How does a protein grip a surface where greasy side chains lie among charged ones and stretches of backbone? Nonpolar groups gain from being covered, but any polar group buried with them needs a partner to replace the water it loses. The hydrogenase maturation factor HypC poses this problem at a site made of strands, loops and a little helix, and the binder facing it is a nanobody.

The target sequence is: MCLGIPGRIVKIDDADKRLATVDVSGVKRQVNVACIIDDDNPIETCVGEWVLVHVGFAMSRIDEAEAAETLRILHELGEAQAEMEAMRASGLQ

The starting nanobody is: QVQLVESGGGLVQSGDSLRLSCTASGRGFEDYLLGWYRQAPGKRRELVADILLPEHIKYADSVKGRFTISRDNTKDTVYLQMNSLKPEDTAVYYCNAQPGFTPDDYWGKGTQVTVSS

This is the structural model for those sequences.
């Protein structure tokens, strides 16, 4: 069971493919937002939102306090570094 | 590389049920967003349902309450249970698998579902 890494959605890249750019502690990565959008929460509502990112998907929306607490916990466990390094490698510079 | 094979389509009457299956060969499915899309003649392909985790399931409004998507990662298979079928559900149904780290996805060749009135 893996923890998600908090990130903030900064822009929509492709609405048809449901792709957005997320800022994860200064590292920007393209993620799929399909899990957090629906008819009541269209993709435009995502910009500026905090999300948990796992395996390239935005898994859930979280508030800023939840994001800060999760980042604190992940830093203590070392998992944030490992996940960010995987995200950097998949992005290829 | 993932190859997707759909099965379970056919000709049924209005009100009937049908269960579609889609099985991956090659790599496993565990981290893929799996979905069913459909395309009726003269219409655009539309999302019917997708699933990542049990709490991340979405349905098109037109099928909500009648269709159920599920997945079995031990069999690398995604299912679409279609109940209370209507003539409007007539389409070719396609399986789709999206990895999270790349924009490319995989498509099956489709299975025909025809619902007669």
């Amino acid at each position: 069971m893996c923890l998600g890494i908090p990130g903030r959605i900064v822009k929509i890249d492709d609405a048809d493919k449901r792709l957005a750019t997320v800022d994860v502690s200064g590292v920007k990565r393209q993620v799929n937002v399909a899990c957090i959008i629906d008819d009541d929460n269209p993709i435009e509502t995502c910009v500026g939102e905090w999300v948990l990112v796992h395996v390239g998907f935005a898994m859930s929306r979280i508030d800023e306090a939840e994001a800060a607490e999760t980042l604190r916990i992940l830093h203590e466990l070392g998992e944030a570094q490992a996940e960010m390094e995987a995200m950097r490698a998949s992005g290829l510079q | 590389q993932v190859q997707l094979v759909e099965s379970g389509g056919g000709l049924v009457q209005s009100g009937d049920s049908l269960r579609l299956s889609c099985t991956a060969s090659g790599r496993g499915f565990e981290d893929y967003l799996l979905g069913w899309y459909r395309q009726a003649p003269g219409k655009r392909r539309e999302l019917v349902a997708d699933i990542l985790l049990p709490e991340h399931i979405k349905y098109a409004d037109s099928v909500k309450g009648r269709f159920t998507i599920s997945r079995d990662n031990t069999k690398d298979t995604v299912y679409l249970q279609m109940n209370s079928l209507k003539p409007e559900d007539t389409a070719v149904y396609y399986c789709n698998a999206q990895p999270g780290f790349t924009p490319d996805d995989y498509w099956g060749k489709g299975t025909q579902v025809t619902v007669s009135s």

Residues are numbered sequentially along each chain, without an antibody numbering scheme. All structures here are computed, and every verdict on binding is a prediction from the modelled interface, not a measurement. The starting nanobody, our initial working design, has no reliable placement on HypC.

What happens with H56N+D105E, one swap in CDR2 and one in CDR3? Predicted binding is stronger, and this mutant becomes the working design. The nanobody now has a defined position, with its Asn56 resting against target Cys35 and hydrogen bonding to the backbone of Met59. Its Glu105 forms a salt bridge with target Arg18. A compact amide suits an exposed backbone group, and glutamate reaches farther than aspartate, so either swap could be responsible.

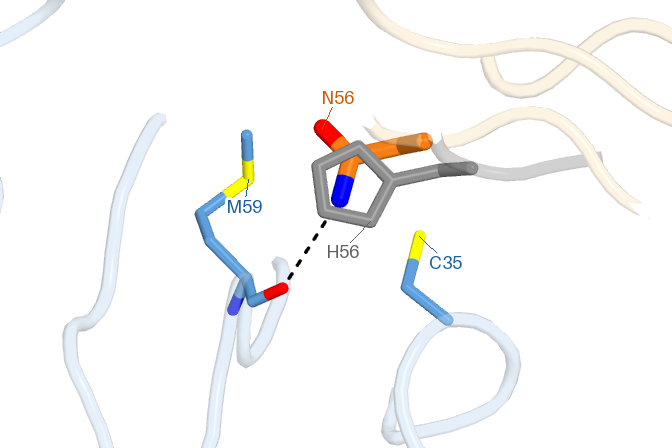
H56N is shown near Cys35 and Met59, with the old side chain gray, the new one orange and target residues blue. Only one of the repeated predictions is pictured each time, with dashes for its possible hydrogen bonds; a bond that most other predictions lack is treated as absent in the text.

How does L53F+P99R+G100Y fare? Binding is predicted to be far weaker, and the mutant is set aside. In the working design, CDR2's Leu53 lies against target Cys2 and Met59, while in CDR3 Pro99 grazes target Phe57 and Gly100 skims Val55, Gly56 and Phe57. With larger residues at all three positions, the model cannot place the nanobody reliably. Crowding is plausible, but its source cannot be assigned.

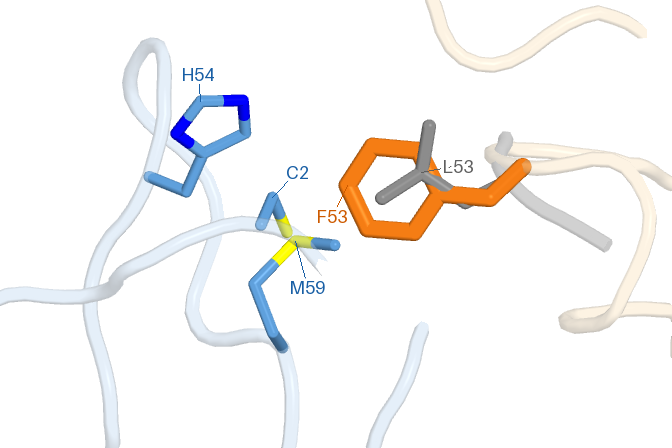
L53F is shown near target Cys2, His54 and Met59, with the mutant laid onto the earlier design's pose.

What about D50Q+L53I+P103S? Predicted binding is essentially unchanged, so the working design stays. CDR2's Asp50 has no lasting contact, whereas Gln50 brushes target Ala34 and Cys35. Ile53 keeps Met59 but gives up Cys2. In CDR3, Pro103 only grazes target Lys17 and Leu19, and Ser103 settles against Lys17. The binder's Leu33 also picks up Cys35, and its Lys58 bonds to the backbone of Ile37, yet these additions bring no net gain.

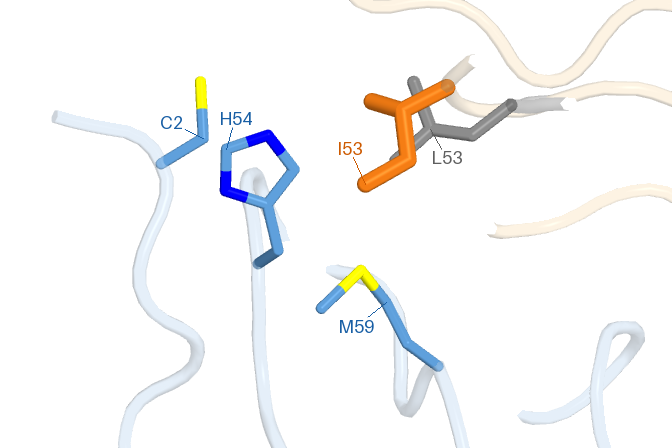
L53I is shown with target Cys2, His54 and Met59.

What does N56Y do by itself? It gives weaker predicted binding and is dropped. Tyr56 still lies on target Cys35, but the hydrogen bond that Asn56 makes to the Met59 backbone is gone. A new bond from the binder's Lys58 to the Ile37 backbone does not make up the difference. The likely lesson is that a short polar side chain serves here better than a large ring.

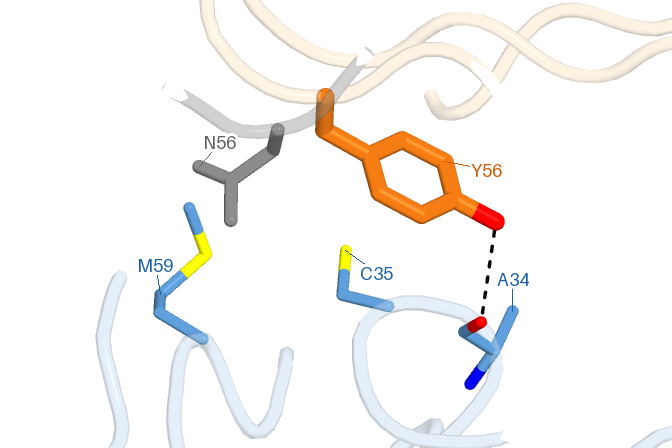
N56Y is shown with target Ala34, Cys35 and Met59.

Where does E55W+F101R lead? The prediction stays about level, and neither swap is kept. CDR2's residue 55 just reaches target Cys2 whether it is glutamate or tryptophan. In CDR3, Phe101 covers target Val55 and Gly56, while Arg101 retains only Val55, and the binder's Asn56 slips off Cys35. Arginine's hydrocarbon stem may stand in for part of the ring.

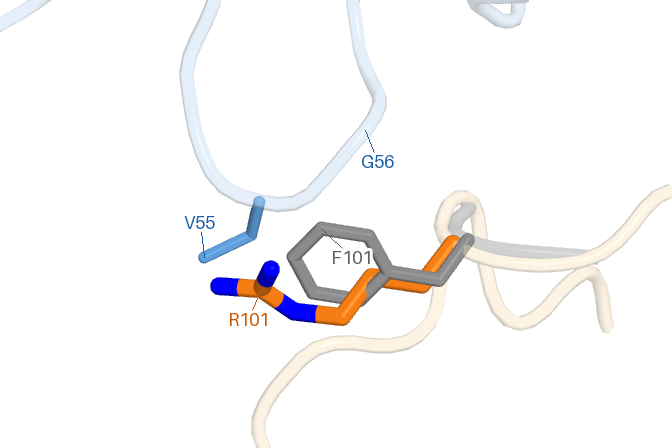
F101R is shown with target Val55 and Gly56.

How does the single swap P103V compare? Modelled binding comes out weaker, so proline stays. Val103 presses against target Lys17 and Leu19, which Pro103 only skims, but the binder's Asn56 loses its contact with Cys35. Closer local packing is evidently no guarantee. The branched side chain may shift the nanobody's seating, though the contacts do not establish this.

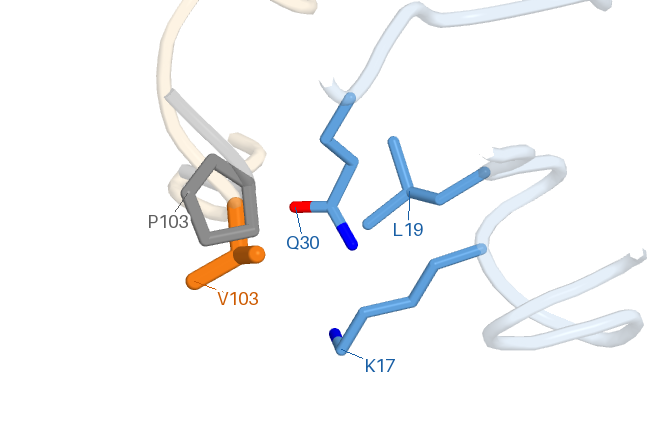
P103V is shown with target Lys17, Leu19 and Gln30.

What follows from Y32I+L53Y? There is no real change in predicted binding, and the working design stands. CDR1's Tyr32 has only a glancing contact with target Phe57, and Ile32 has none that persists. Tyr53 keeps Met59 and trades Cys2 for His54, while the binder's Asp50 gains a salt bridge to Arg18. Position 53 can therefore hold a ring, at least in this combination, which cautions against blaming L53F for the earlier loss.

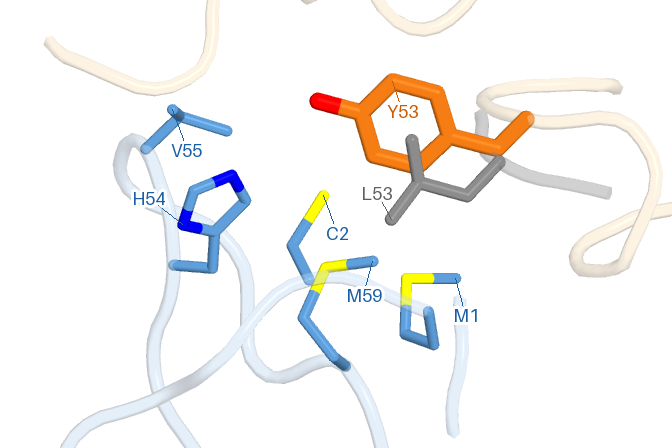
L53Y is shown with target Met1, Cys2, His54, Val55 and Met59.

What is the effect of Y32F+G100N? Predicted binding becomes far weaker, and the mutant is discarded. The light contacts of Tyr32 with target Phe57, and of Gly100 with Val55 through Phe57, give way to a complex too uncertain to interpret. Since the binder's position 32 has just tolerated a more drastic swap, suspicion falls on the loss of glycine, although this pair cannot prove it.

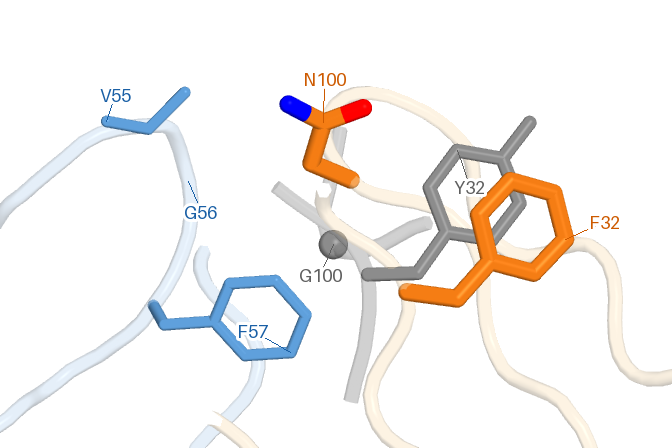
G100N and Y32F are shown with target Val55, Gly56 and Phe57.

How does L33I+G100R+F101D turn out? The model predicts far weaker binding, and none of it carries forward. Beforehand, CDR1's Leu33 lies on target Phe57, with Gly100 and Phe101 over the Val55 to Phe57 loop. Afterward, no dependable binding position emerges. Two charges next to a nonpolar patch could be costly, but so could the altered branching at 33 or the missing glycine.

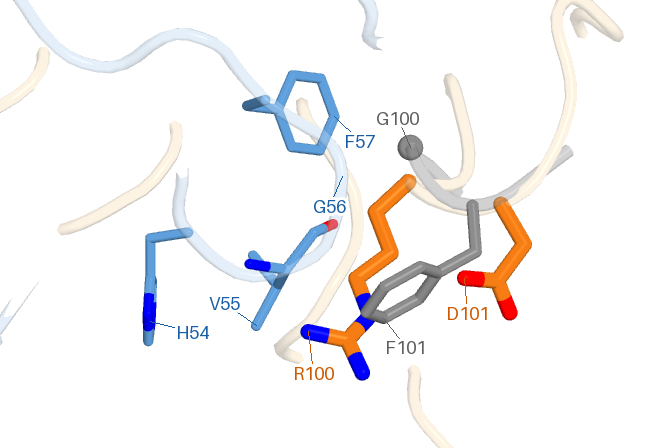
G100R and F101D are shown near target His54, Val55, Gly56 and Phe57, with the mutant laid onto the earlier design's pose.

And K58Y+P99L+F101Y? Here too predicted binding is far weaker, leaving the working design in place. CDR2's Lys58 normally hydrogen bonds to the backbone of target Ala34, while Pro99 and Phe101 meet the Val55 to Phe57 loop. The mutant's placement is too doubtful to give new contacts. Tyrosine cannot easily mimic lysine's flexible, charged reach, but the two CDR3 swaps may matter as much.

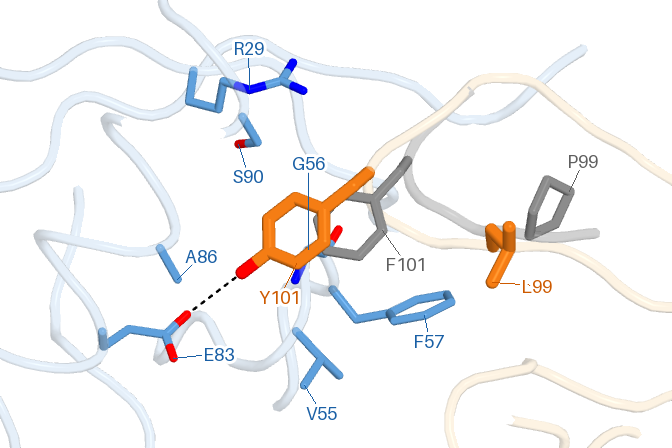
F101Y and P99L are shown with target residues including Arg29, Val55, Gly56 and Phe57.

What does G100R do alone? It makes predicted binding far weaker and is rejected. This one swap is enough to cost the nanobody its defined position, although Gly100 only skims target Val55, Gly56 and Phe57. Glycine may leave room for the loops to approach closely, or permit a backbone turn that other residues resist. Either explanation also fits the mutants carrying tyrosine or asparagine here.

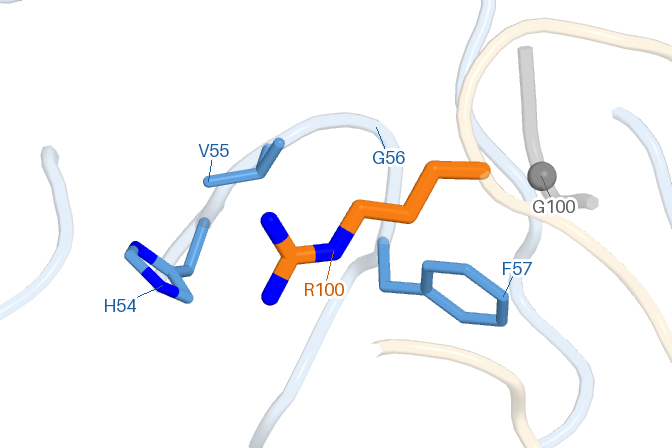
G100R is shown with target His54, Val55, Gly56 and Phe57.

What comes of D50Q+L53I+P99T? Stronger binding is predicted, and this becomes the working design. As before, Gln50 brushes target Ala34 and Cys35, and Ile53 holds Met59 without Cys2. Where Pro99 grazed Phe57, Thr99 makes a hydrogen bond through its backbone to target Asn32. The binder also adds contacts from Leu33 to Cys35, Lys58 to the Ile37 backbone and Pro103 to Leu19, while Asn56 leaves Cys35.

Unlike proline, threonine has a backbone NH to offer, which makes P99T an attractive explanation. It is never tested alone, however, so the gain belongs to the combination.

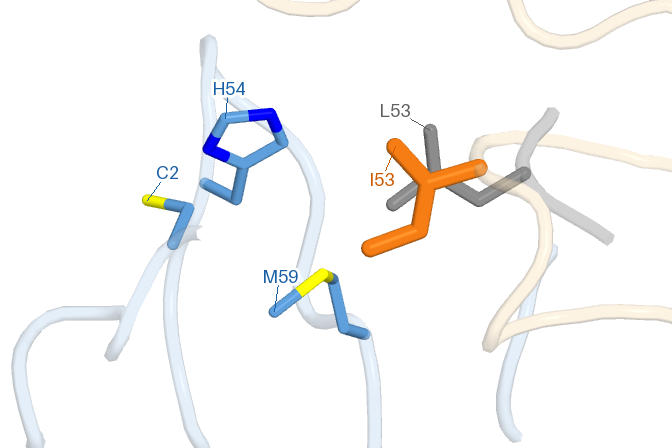
L53I is shown in this mutant with target Cys2, His54 and Met59.

What does P103S do on this background? Predicted binding is far stronger, and the swap joins the working design. Pro103 rests on target Leu19, whereas Ser103 hydrogen bonds to the Lys17 backbone and fits against Lys17, Leu19 and Asn32. The neighboring binder residue, Thr102, gains a backbone hydrogen bond to Lys17 too. A small polar residue probably lets CDR3 settle closer. The same swap brought no net gain alongside D50Q+L53I while Pro99 remained, suggesting that its value depends on the rest of the loop.

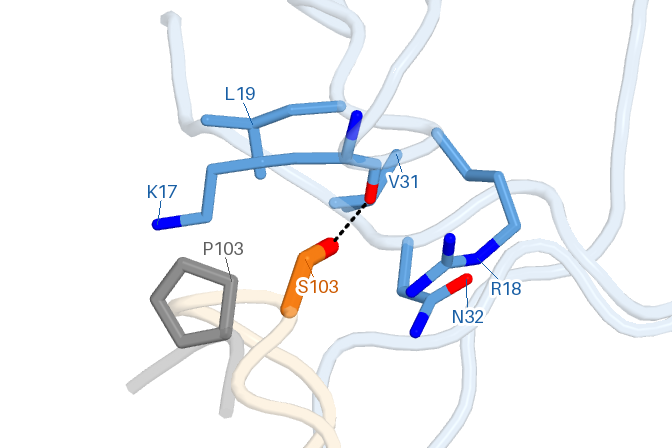
P103S is shown with target Lys17, Arg18, Leu19, Val31 and Asn32.

How does L52V+E105K perform? The pair yields far weaker predicted binding and is not adopted. CDR2's Leu52 spans target Cys35, Phe57 and Met59, but the shorter Val52 reaches only Met59. Lys105 bonds to the Lys17 backbone in place of Glu105's salt bridge with Arg18. The binder also loses the contacts of Leu33 with Cys35, Gln98 with Arg18 and Thr102 with Lys17, despite gaining some from Asn56 to Met59 and Ser103 to Asn32. Both thinner packing and a positive charge near arginine could contribute.

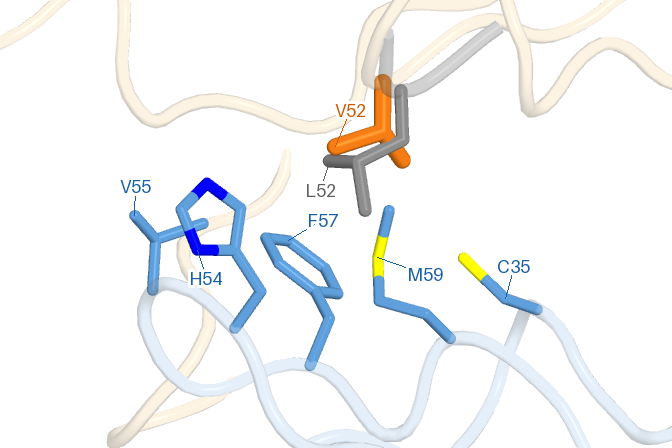
L52V is shown with target Cys35, His54, Val55, Phe57 and Met59.

What about S103K? Binding is expected to be weaker, so serine remains. Lys103 lies along target Leu19 and Gln30 without serine's bond to the Lys17 backbone. The binder's Gln98 gains Phe57, but Thr99 loses Asn32, Phe101 loses Arg29, and Lys58 loses the Cys35 backbone. Together with the valine result, this suggests that the spot prefers a small hydrogen-bonding residue to a bulkier one.

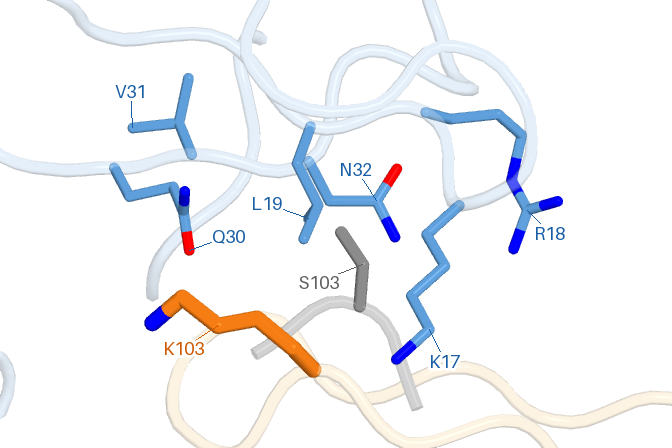
S103K is shown with target Lys17, Arg18, Leu19, Gln30, Val31 and Asn32.

What results from N56L+F101I? Predicted binding is far weaker, and the working design is retained. Leu56 lies against target Cys35 and Met59, but its side chain cannot replace asparagine's hydrogen bond. Phe101 covers target Arg29, Val55 and Gly56, whereas Ile101 only brushes Leu19, Gln30, Val55 and Gly56. The binder's Leu52 and Ile53 both come off Met59 as well. Both loops appear to fit less well, and the blame cannot be divided.

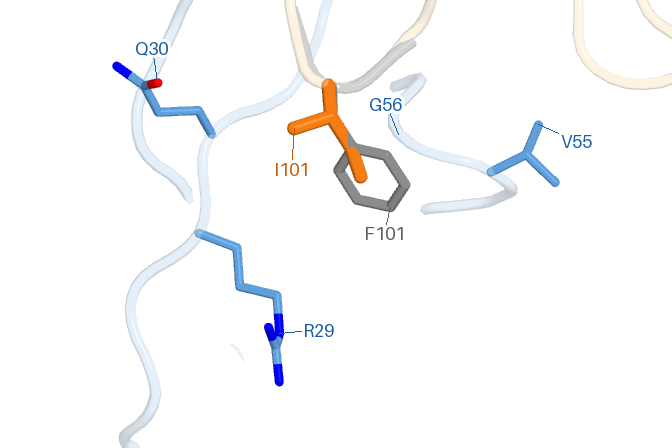
F101I is shown with target Arg29, Gln30, Val55 and Gly56.

The best design overall carries D50Q+L53I+H56N+P99T+P103S+D105E. Its modelled interface is well defined, and its predicted binding is far stronger than the starting nanobody's.

Its sequence is: QVQLVESGGGLVQSGDSLRLSCTASGRGFEDYLLGWYRQAPGKRRELVAQILIPENIKYADSVKGRFTISRDNTKDTVYLQMNSLKPEDTAVYYCNAQTGFTSDEYWGKGTQVTVSS

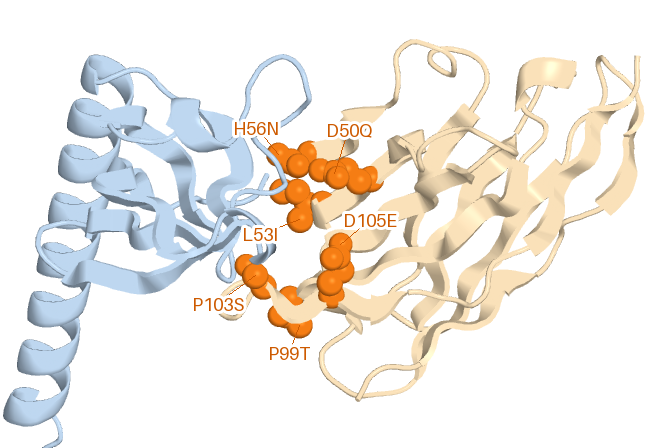
The whole final complex is shown with the target pale blue, the binder pale orange and the side chains that differ from the start as orange spheres.

For this site on HypC, the predictions favor nonpolar cover backed by well-placed hydrogen bonds. The binder's Leu33, Leu52 and Ile53 share the target patch formed by Cys2, Cys35, Phe57 and Met59, with some latitude at 53. Its Phe101 lies over Arg29, Val55 and Gly56, and its Asp31 also meets Val55. Target backbone is served by a short amide at binder position 56, facing Met59, and by lysine at 58, reaching Ala34, Cys35 and Ile37.

In CDR3, the models favor glycine at 100, threonine at 99 with its backbone bonded to target Asn32, and serine at 103, which joins Thr102 in holding Lys17. Gln98 bonds to target Arg18 and Asn32, and an acid at 105 pairs with Arg18. The predictions argue against replacing Gly100, putting valine or lysine at 103, or exchanging Asn56 for a bulky side chain. On evidence from paired swaps only, they also discourage shortening Leu52, reversing the charge at 105 and placing isoleucine at 101.